# A nanobody against a Bacillales ORF6C domain-containing protein

The surface that the nanobody covered on its target, an ORF6C domain-containing protein from Bacillales, combined helices, strands and a loop. The helices offered basic and hydroxyl-bearing side chains, while the strands offered hydrophobic patches and backbone groups open to hydrogen bonding. All structures and binding effects described here were model predictions, and experiments might show otherwise.

Target sequence: MNTLKVISHEGQFVTESRDVAEMVDQQHKELLRTIRGYTGILTSAGLRSSDFFIPYTYQDAKKEIRPSFLLSRRGCDMVANKMIGQKGVLFTAAYVTRFEEMEKALNAPKLLSPSEQLKASMRLSLETSGDVEVLKGDVAELKEKVENQITLDHGEQRRLQRGIASRVYEVEKDVEIRKRLFSELHREIKDRFAVTSYKDVKRQDLQSAIRYVEAWIPKQK

Starting nanobody: QVQLVESGGGLVQAGGSLRLSCAASGFISSDDYMAWFRRAPGKEREFVAYIITSDGNTEYTDSVKGRFTISRDHAKNTVSLQMNSLRPEDTAVYYCAKLGDDDDSPSTYWGQGTRVTVSA

Predicted complex (target, then binder):
């Protein structure tokens, strides 16, 4: 059974004419023509047609603006009252049930904490659509992508810097030669770890970078 | 192809009146809605009124009922919006539009807009 979507609009519960048309298996433009007939009669009688039908618009799949209506419960009653047979009964059952549920939710004492109520609502929605498994997979994938992109923090950067300096000082005492060796070692780290700066080395690669530096031998000795 | 050109905007004191006009060039189908929308500063474009080409039926948003009147001149292919009892909250750029009646209809056509400013 199709669940009729009822929303709050400016303090009033309403349902959109496309949803009504779908439920009663009627072309939306034909329903709009019917509703306009009703609004004309209501206006001629000096009644406030917006208590039943609020002129509205929607954006279609091509992003074009199209006419619609929002129907209050009174609007739904009027449409249903002119229907005969099974469609009328099913439509009436759907909107009466849904509007009553919305009204009860407003007046019910709060039996669950806000967190519990949110969790229950999310669980029901996800279980209805069957999306819980997909969402869990997507979250895990995103978490892994984020962690695999984490680069060295300030302390880790300093540890690698100290390693580089210690190794260069260990293999060479001449200041001018050290300058060349620093450039060479930095280049090798960037090449080996596919980064443009040693600061961009991934955290997961830190120990590998340290071991590489500790075992490093200059090309031209 | 349809081109829509609005005119008649301007500055008016609260309680005053303005008449907007929209000249349409090109084909207007009997199923088309001719409409006015408005965009107030910092807000989304909102529906104001429409008139249906085939039967002349009109609809208005609640905030303008009784103050605004939409009309159409078939011979001149124009749509007008008579705005009476203007309020500062009516300040907006007003757009003329041609809407098709469903998803299978041609694209919506828009004018470039005419500015209406209502001073307190």
């Amino acid at each position: 059974m199709n669940t009729l979507k009822v929303i709050s609009h400016e303090g009033q519960f309403v349902t959109e004419s496309r949803d009504v048309a779908e439920m009663v298996d009627q072309q939306h433009k034909e329903l709009l023509r019917t509703i306009r007939g009703y609004t004309g009669i209501l206006t001629s009688a000096g009644l406030r047609s917006s208590d039943f039908f609020i002129p509205y618009t929607y954006q279609d799949a091509k992003k074009e603006i199209r006419p619609s209506f929002l129907l209050s419960r009174r609007g739904c009653d009027m449409v249903a009252n002119k229907m005969i047979g099974q469609k009328g009964v099913l439509f009436t059952a759907a909107y009466v049930t849904r509007f009553e549920e919305m009204e009860k939710a407003l007046n019910a004492p709060k039996l669950l904490s806000p967190s519990e109520q949110l969790k229950a609502s999310m669980r029901l929605s996800l279980e209805t659509s069957g999306d819980v498994e997909v969402l869990k997979g997507d979250v895990a994938e995103l978490k892994e992508k984020v962690e695999n992109q984490i680069t060295l923090d300030h302390g880790e950067q300093r540890r690698l810097q100290r390693g580089i300096a210690s190794r260069v000082y260990e293999v060479e005492k001449d200041v001018e030669i050290r300058k060349r060796l620093f450039s060479e070692l930095h280049r090798e780290i960037k090449d080996r770890f596919a980064v443009t700066s040693y600061k961009d080395v991934k955290r997961q690669d830190l120990q590998s970078a340290i071991r590489y530096v500790e075992a490093w031998i200059p090309k031209q000795k | 192809q349809v081109q829509l050109v609005e005119s008649g905007g301007g500055l008016v004191q609260a309680g005053g009146s303005l008449r907007l006009s929209c000249a349409a060039s090109g084909f207007i189908s009997s199923d088309d809605y001719m409409a006015w929308f408005r965009r107030a500063p910092g807000k989304e474009r909102e529906f104001v009124a429409y008139i249906i080409t085939s039967d002349g039926n009109t609809e208005y948003t609640d905030s303008v009922k009784g103050r605004f009147t939409i009309s159409r001149d078939h011979a001149k292919n124009t749509v007008s919006l008579q705005m009476n009892s203007l309020r500062p909250e009516d300040t907006a750029v007003y757009y003329c539009a041609k809407l098709g009646d469903d998803d299978d209809s041609p694209s919506t056509y828009w004018g470039q807009g005419t500015r209406v400013t209502v001073s307190a």

Residues were numbered sequentially along each chain, not by an antibody scheme. Each mutant was built on and compared with the baseline, the best design up to that point.

## Serine in place of Tyr33, asparagine in place of Pro106

The binder's Tyr33, in CDR1, hydrogen-bonded to target Arg36 and rested against target Pro67. Its Pro106, in CDR3, made a backbone hydrogen bond to target Arg66. Predicted binding with serine and asparagine at these positions worsened sharply. No reliable pose emerged. Losing the aromatic ring was a plausible cause, but the two changes could not be separated.

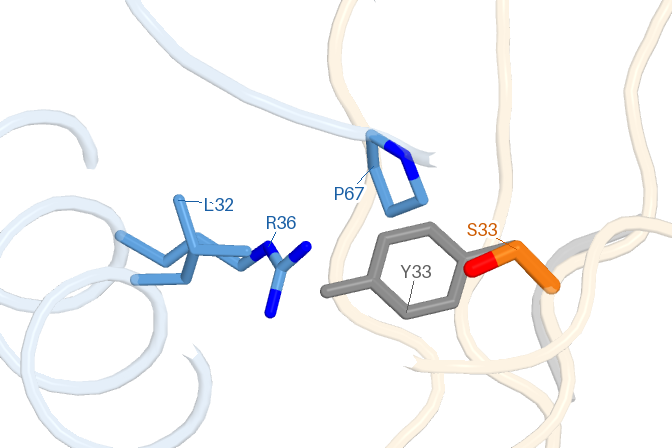
Serine in place of binder Tyr33, with the old side chain gray, the new one orange and target Leu32, Arg36 and Pro67 blue. The close-ups each come from a single predicted structure, whose polar contacts are dashed; the discussion ignores those that don't recur across predictions.

## Alanine in place of Glu59

The binder's Glu59, in CDR2, hydrogen-bonded to target Thr39 and lay against target Pro55 and Phe69. The consequence of alanine here was weaker predicted binding. The mutant could not be placed with confidence. Glutamate probably served to link helix and strands, which a methyl group was too short to do.

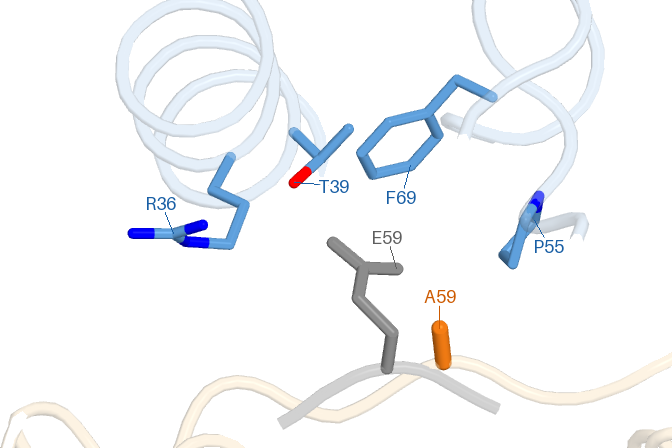
Alanine in place of binder Glu59, with target Arg36, Thr39, Pro55 and Phe69.

## Glutamate in place of Tyr33

This change put an acid where the binder's tyrosine had met target Arg36 and Pro67. The mutant's computed affinity, compared with that of the baseline, was far lower. No dependable pose was found. A charge complementary to arginine apparently could not replace a ring that also covered the proline.

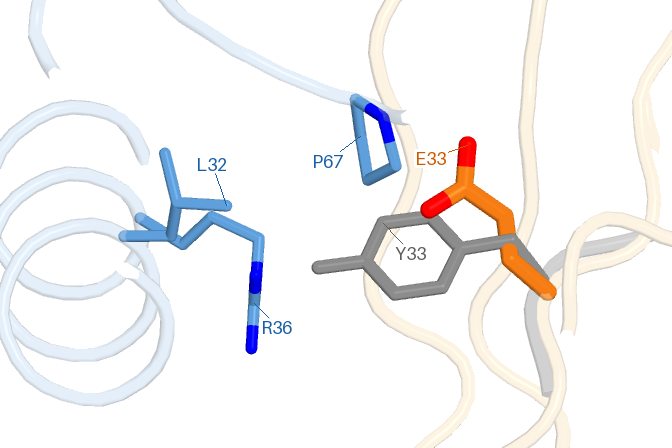
Glutamate in place of binder Tyr33, laid onto the earlier design's pose, with target Leu32, Arg36 and Pro67.

## Histidine in place of Gly100, glutamate in place of Asp103

Here two CDR3 changes were examined. The binder's Gly100 only grazed target Arg66 and Pro67, and its Asp103 hydrogen-bonded to target Tyr58 near the like charge of target Asp60. Predicted binding was enhanced by the pair, and both entered the baseline.

His100 made a backbone hydrogen bond to target Arg66. Glu103 kept the bond to target Tyr58 and now pressed against both that ring and target Asp60, though the like charges stayed close. Binder Asp101 gained contact with target Pro67, while binder Pro106 lost its backbone bond. A longer acid and a less flexible backbone may have seated the loop better, but neither change was tested alone.

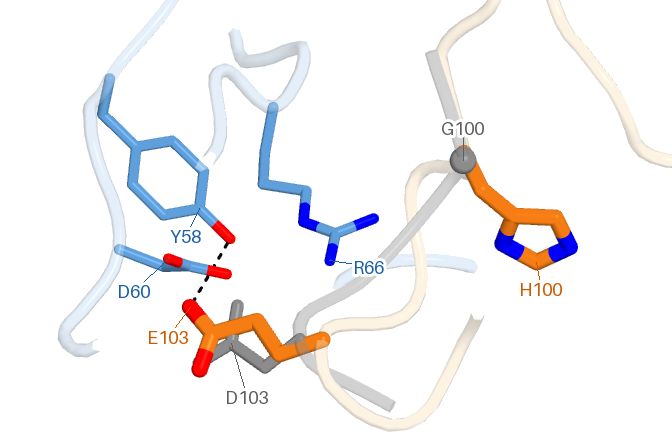
Histidine in place of binder Gly100 and glutamate in place of Asp103, with target Tyr58, Asp60 and Arg66.

## Asparagine in place of His100

The binder's His100 held target Arg66 through a backbone hydrogen bond. Modelled binding with asparagine there worsened greatly, leaving no trustworthy pose. The contacts did not explain this, since asparagine could offer the same backbone groups and even glycine had supported a pose.

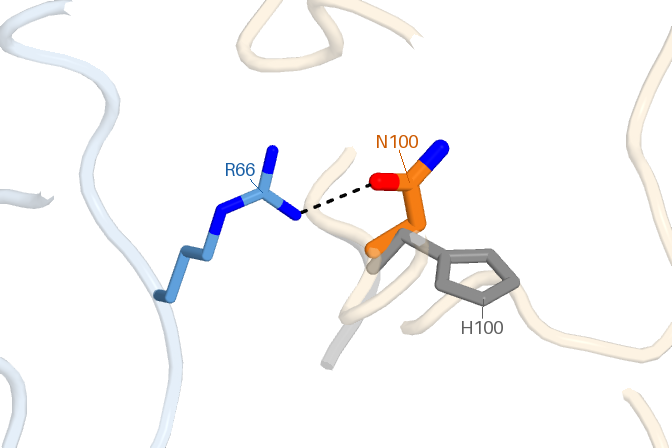
Asparagine in place of binder His100, with target Arg66.

## Tyrosines in place of Asp102 and Ser105

The binder's Asp102 lay against target Lys29 in a salt bridge and made a backbone hydrogen bond to target Arg66, which binder Ser105 merely brushed. The consequence of the two tyrosines was a large fall in predicted binding. The pose became uncertain. Loss of the charge pair, crowding by two large rings, or both could have been responsible.

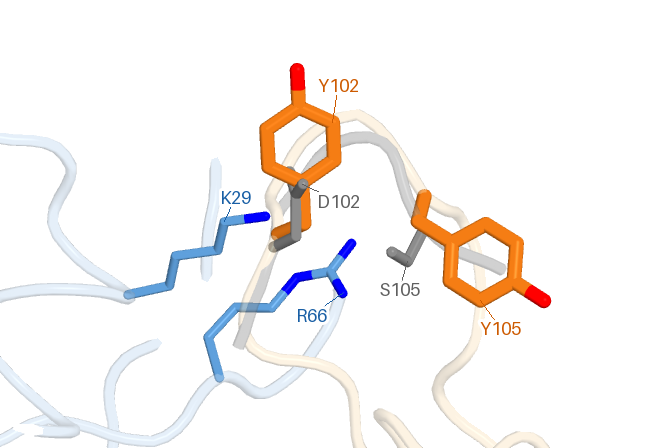
Tyrosines in place of binder Asp102 and Ser105, with target Lys29 and Arg66.

## Serine in place of Asn57, glycine in place of Ser107

The binder's Asn57, in CDR2, scarcely reached target Arg36, and its Ser107, in CDR3, hydrogen-bonded to target Glu64. This mutant's expected affinity was higher than the baseline's, and both changes were carried forward.

Ser57 had no consistent partner on the target, and Gly107 only skimmed target Glu64 and Arg66. With a hydrogen bond lost and none gained, the contacts did not account for the improvement.

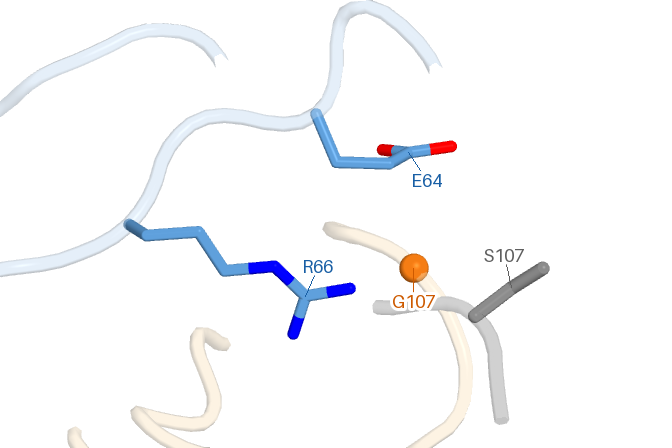
Glycine in place of binder Ser107, with target Glu64 and Arg66.

## Aspartate in place of Tyr33, leucine in place of Pro106

Here a short acid replaced the binder tyrosine that met target Arg36 and Pro67, and leucine replaced a proline in light contact with target Arg66. Predicted binding was greatly diminished by the pair. No credible pose remained. The result resembled that of glutamate alone at position 33, suggesting that removing the tyrosine could have sufficed.

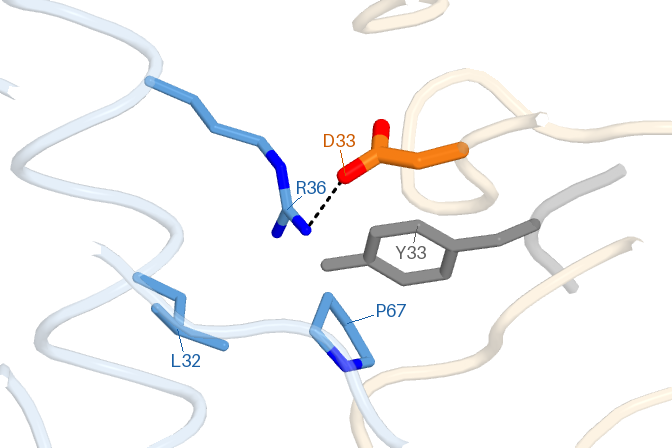
Aspartate in place of binder Tyr33, with target Leu32, Arg36 and Pro67.

## Valine in place of Ile52

The binder's Ile52, in CDR2, sat against target Arg36. Computed binding with valine, one carbon smaller, improved, and the change joined the baseline.

Val52 still touched target Arg36, which now also formed a salt bridge with binder Asp55 and a hydrogen bond with binder Ser57. The smaller side chain probably let these polar partners close around the arginine. Elsewhere, binder Asp102 lost its packing against target Lys29 but kept the salt bridge.

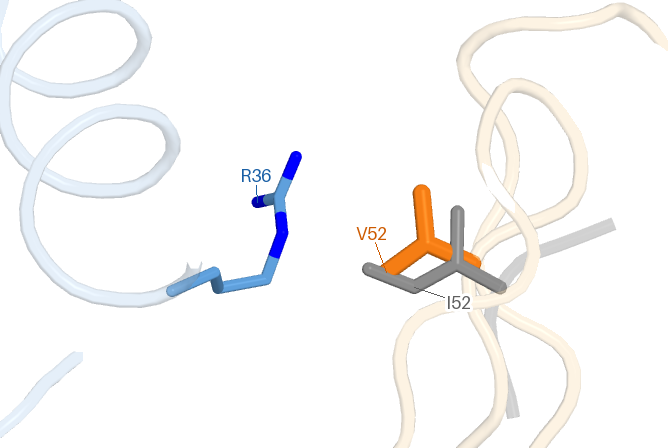
Valine in place of binder Ile52, with target Arg36.

## Glycine in place of Pro106

The binder's Pro106 made only glancing contact with target Arg66. Glycine here had little consequence: predicted binding held, and the baseline kept proline. Gly106 made a backbone hydrogen bond to target Arg66, and binder Thr108 gained a hydrogen bond to target Glu64. The cost of ordering a more flexible loop may have offset these gains.

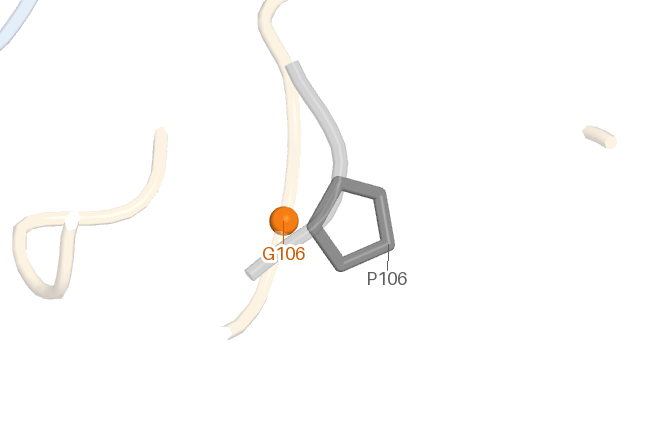
Glycine in place of binder Pro106, with no target residue near enough to be drawn.

## Tryptophan in place of Tyr33, aspartate in place of Pro106

This mutant enlarged the binder's ring beside target Arg36 and Pro67 and put an acid where proline had brushed target Arg66. Its modelled affinity, compared with that of the baseline, was lower.

Trp33 lay against target Leu32, Arg36 and Pro67 but lacked tyrosine's hydrogen bond. Backbone hydrogen bonds formed from binder Asp106 to target Arg66 and from binder Glu103 to target Lys62. Binder Glu59 left target Thr39 and Phe69 and bonded to target Ser49. The larger ring may have displaced CDR2, although the aspartate could also have contributed.

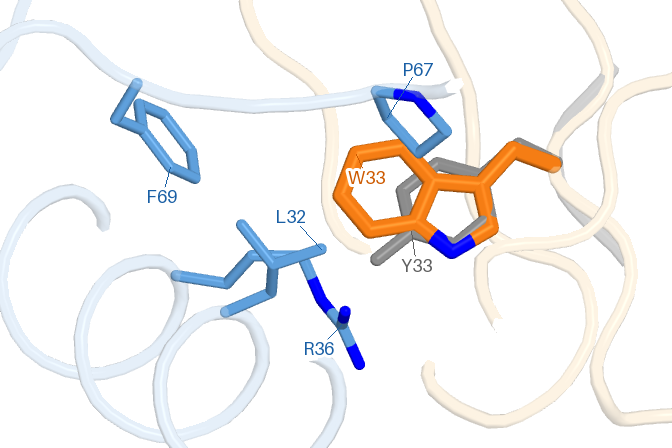
Tryptophan in place of binder Tyr33, with the old binder laid onto the new pose beside target Leu32, Arg36, Pro67 and Phe69.

## Phenylalanines in place of Tyr33 and Glu103

Here two polar groups were removed from the binder: the hydroxyl of Tyr33, which bonded to target Arg36, and the carboxylate of Glu103, which bonded to target Tyr58 beside Asp60. Predicted binding was diminished by the pair.

Phe33 stayed against target Arg36 and Pro67 without a hydrogen bond, and Phe103 hardly reached target Asp60, Lys62 and Arg66. Salt bridges from binder Asp55 to target Arg36 and from binder Asp62 to target Arg48 disappeared, as did the backbone bond from binder Asp102 to target Arg66. Either polar group may have helped align the wider interface.

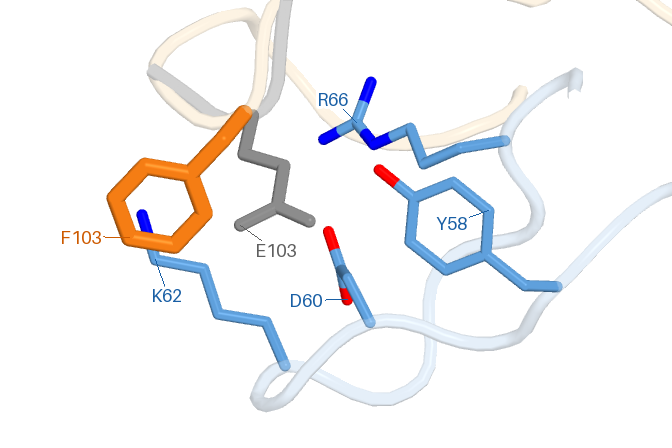
Phenylalanine in place of binder Glu103, with target Tyr58, Asp60, Lys62 and Arg66.

## Serine in place of Asp104

The binder's Asp104, in CDR3, had no lasting contact with the target. Expected binding with serine held about level, and the change was not kept. Serine found no partner either, so this position probably contributed little to the interface.

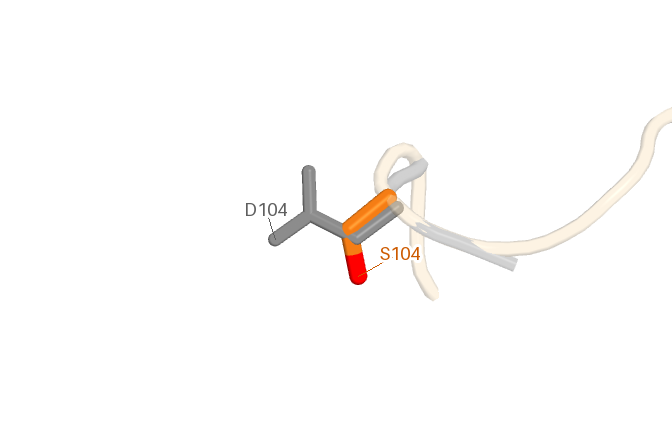
Serine in place of binder Asp104, with no target residue close enough to show.

## Histidine in place of Tyr33, asparagine in place of Leu99

The binder's Tyr33 engaged target Arg36 and Pro67, while its Leu99, in CDR3, leaned on target Ile65. The consequence of changing both was far weaker predicted binding. No reliable pose was obtained. Histidine may have been too short to stand in for tyrosine, and asparagine too polar for the isoleucine, but their shares were unresolved.

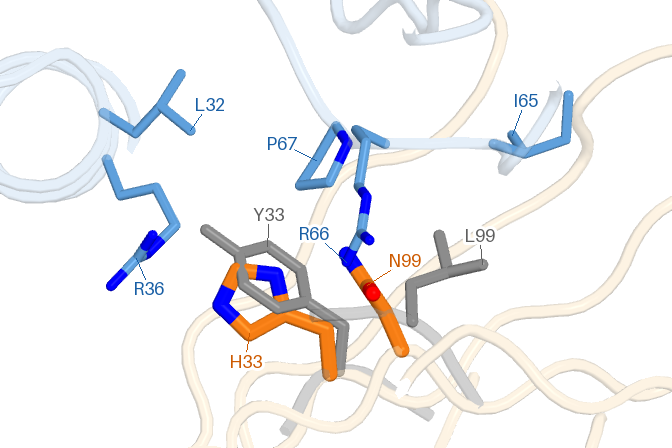
Histidine in place of binder Tyr33 and asparagine in place of Leu99, laid onto the earlier design's pose, with target Leu32, Arg36, Ile65, Arg66 and Pro67.

## Isoleucine in place of Thr53

The binder's Thr53, in CDR2, made no persistent target contact. The isoleucine mutant's computed affinity was about the same as the baseline's, and threonine stayed. Isoleucine also remained clear of the target, presumably leaving its extra hydrophobic surface unused.

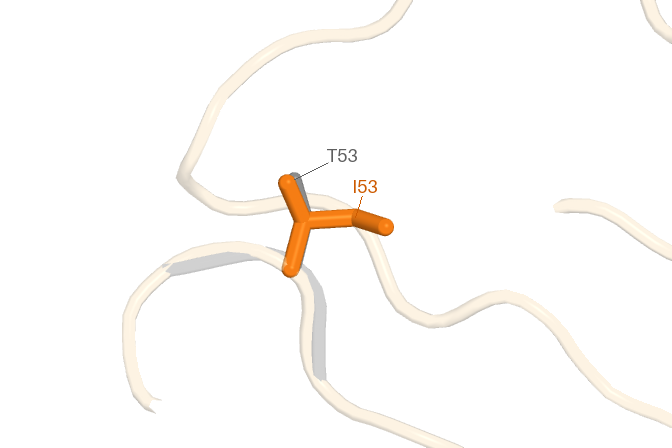
Isoleucine in place of binder Thr53, with no target residue near enough to appear.

## The resulting design

Best design overall: QVQLVESGGGLVQAGGSLRLSCAASGFISSDDYMAWFRRAPGKEREFVAYIVTSDGSTEYTDSVKGRFTISRDHAKNTVSLQMNSLRPEDTAVYYCAKLHDDEDSPGTYWGQGTRVTVSA

This nanobody carried valine in place of Ile52, serine in place of Asn57, histidine in place of Gly100, glutamate in place of Asp103 and glycine in place of Ser107. Its predicted binding was far better than the starting design's, though confidence in the modelled interface was only moderate.

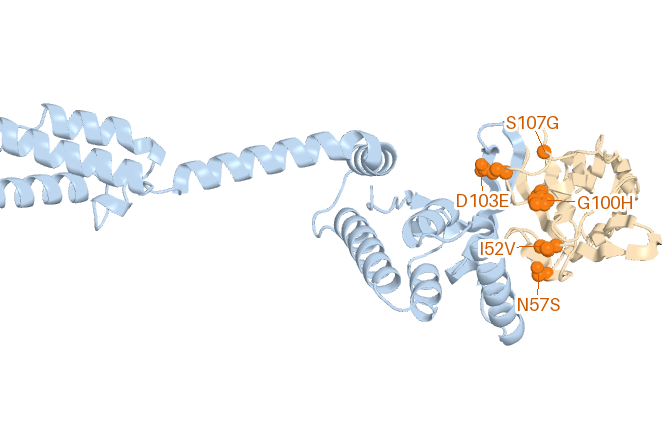
The whole final complex, with the target pale blue, the binder pale orange and the side chains that differ from the start as orange spheres.

## What the predictions favored

Around target Arg36, the predictions favored a binder with tyrosine at 33, supplying both a ring and a hydrogen bond, and a compact valine at 52 beside polar Asp55 and Ser57. The binder's long Glu59 spanned target Thr39, Pro55 and Phe69. Binder Asp62 and Lys65 added polar contacts with target Arg48 through Ser50, though neither was varied.

Along the strands, the favored binder made backbone hydrogen bonds with target Glu64 through Arg66 and covered target Ile65 with its hydrophobic Phe37, Leu99 and Trp110. It had histidine at 100, an acid at 102 for target Lys29, and glutamate at 103 for target Tyr58. Single changes at binder positions 53, 104 and 106 made little difference.

The predictions argued against alanine at 59, asparagine at 100 and replacing Tyr33: every mutant lacking that tyrosine fared worse, although only glutamate was tested alone. On the weaker evidence of paired changes, they also discouraged a polar residue at 99 and aromatic rings at 102, 103 or 105.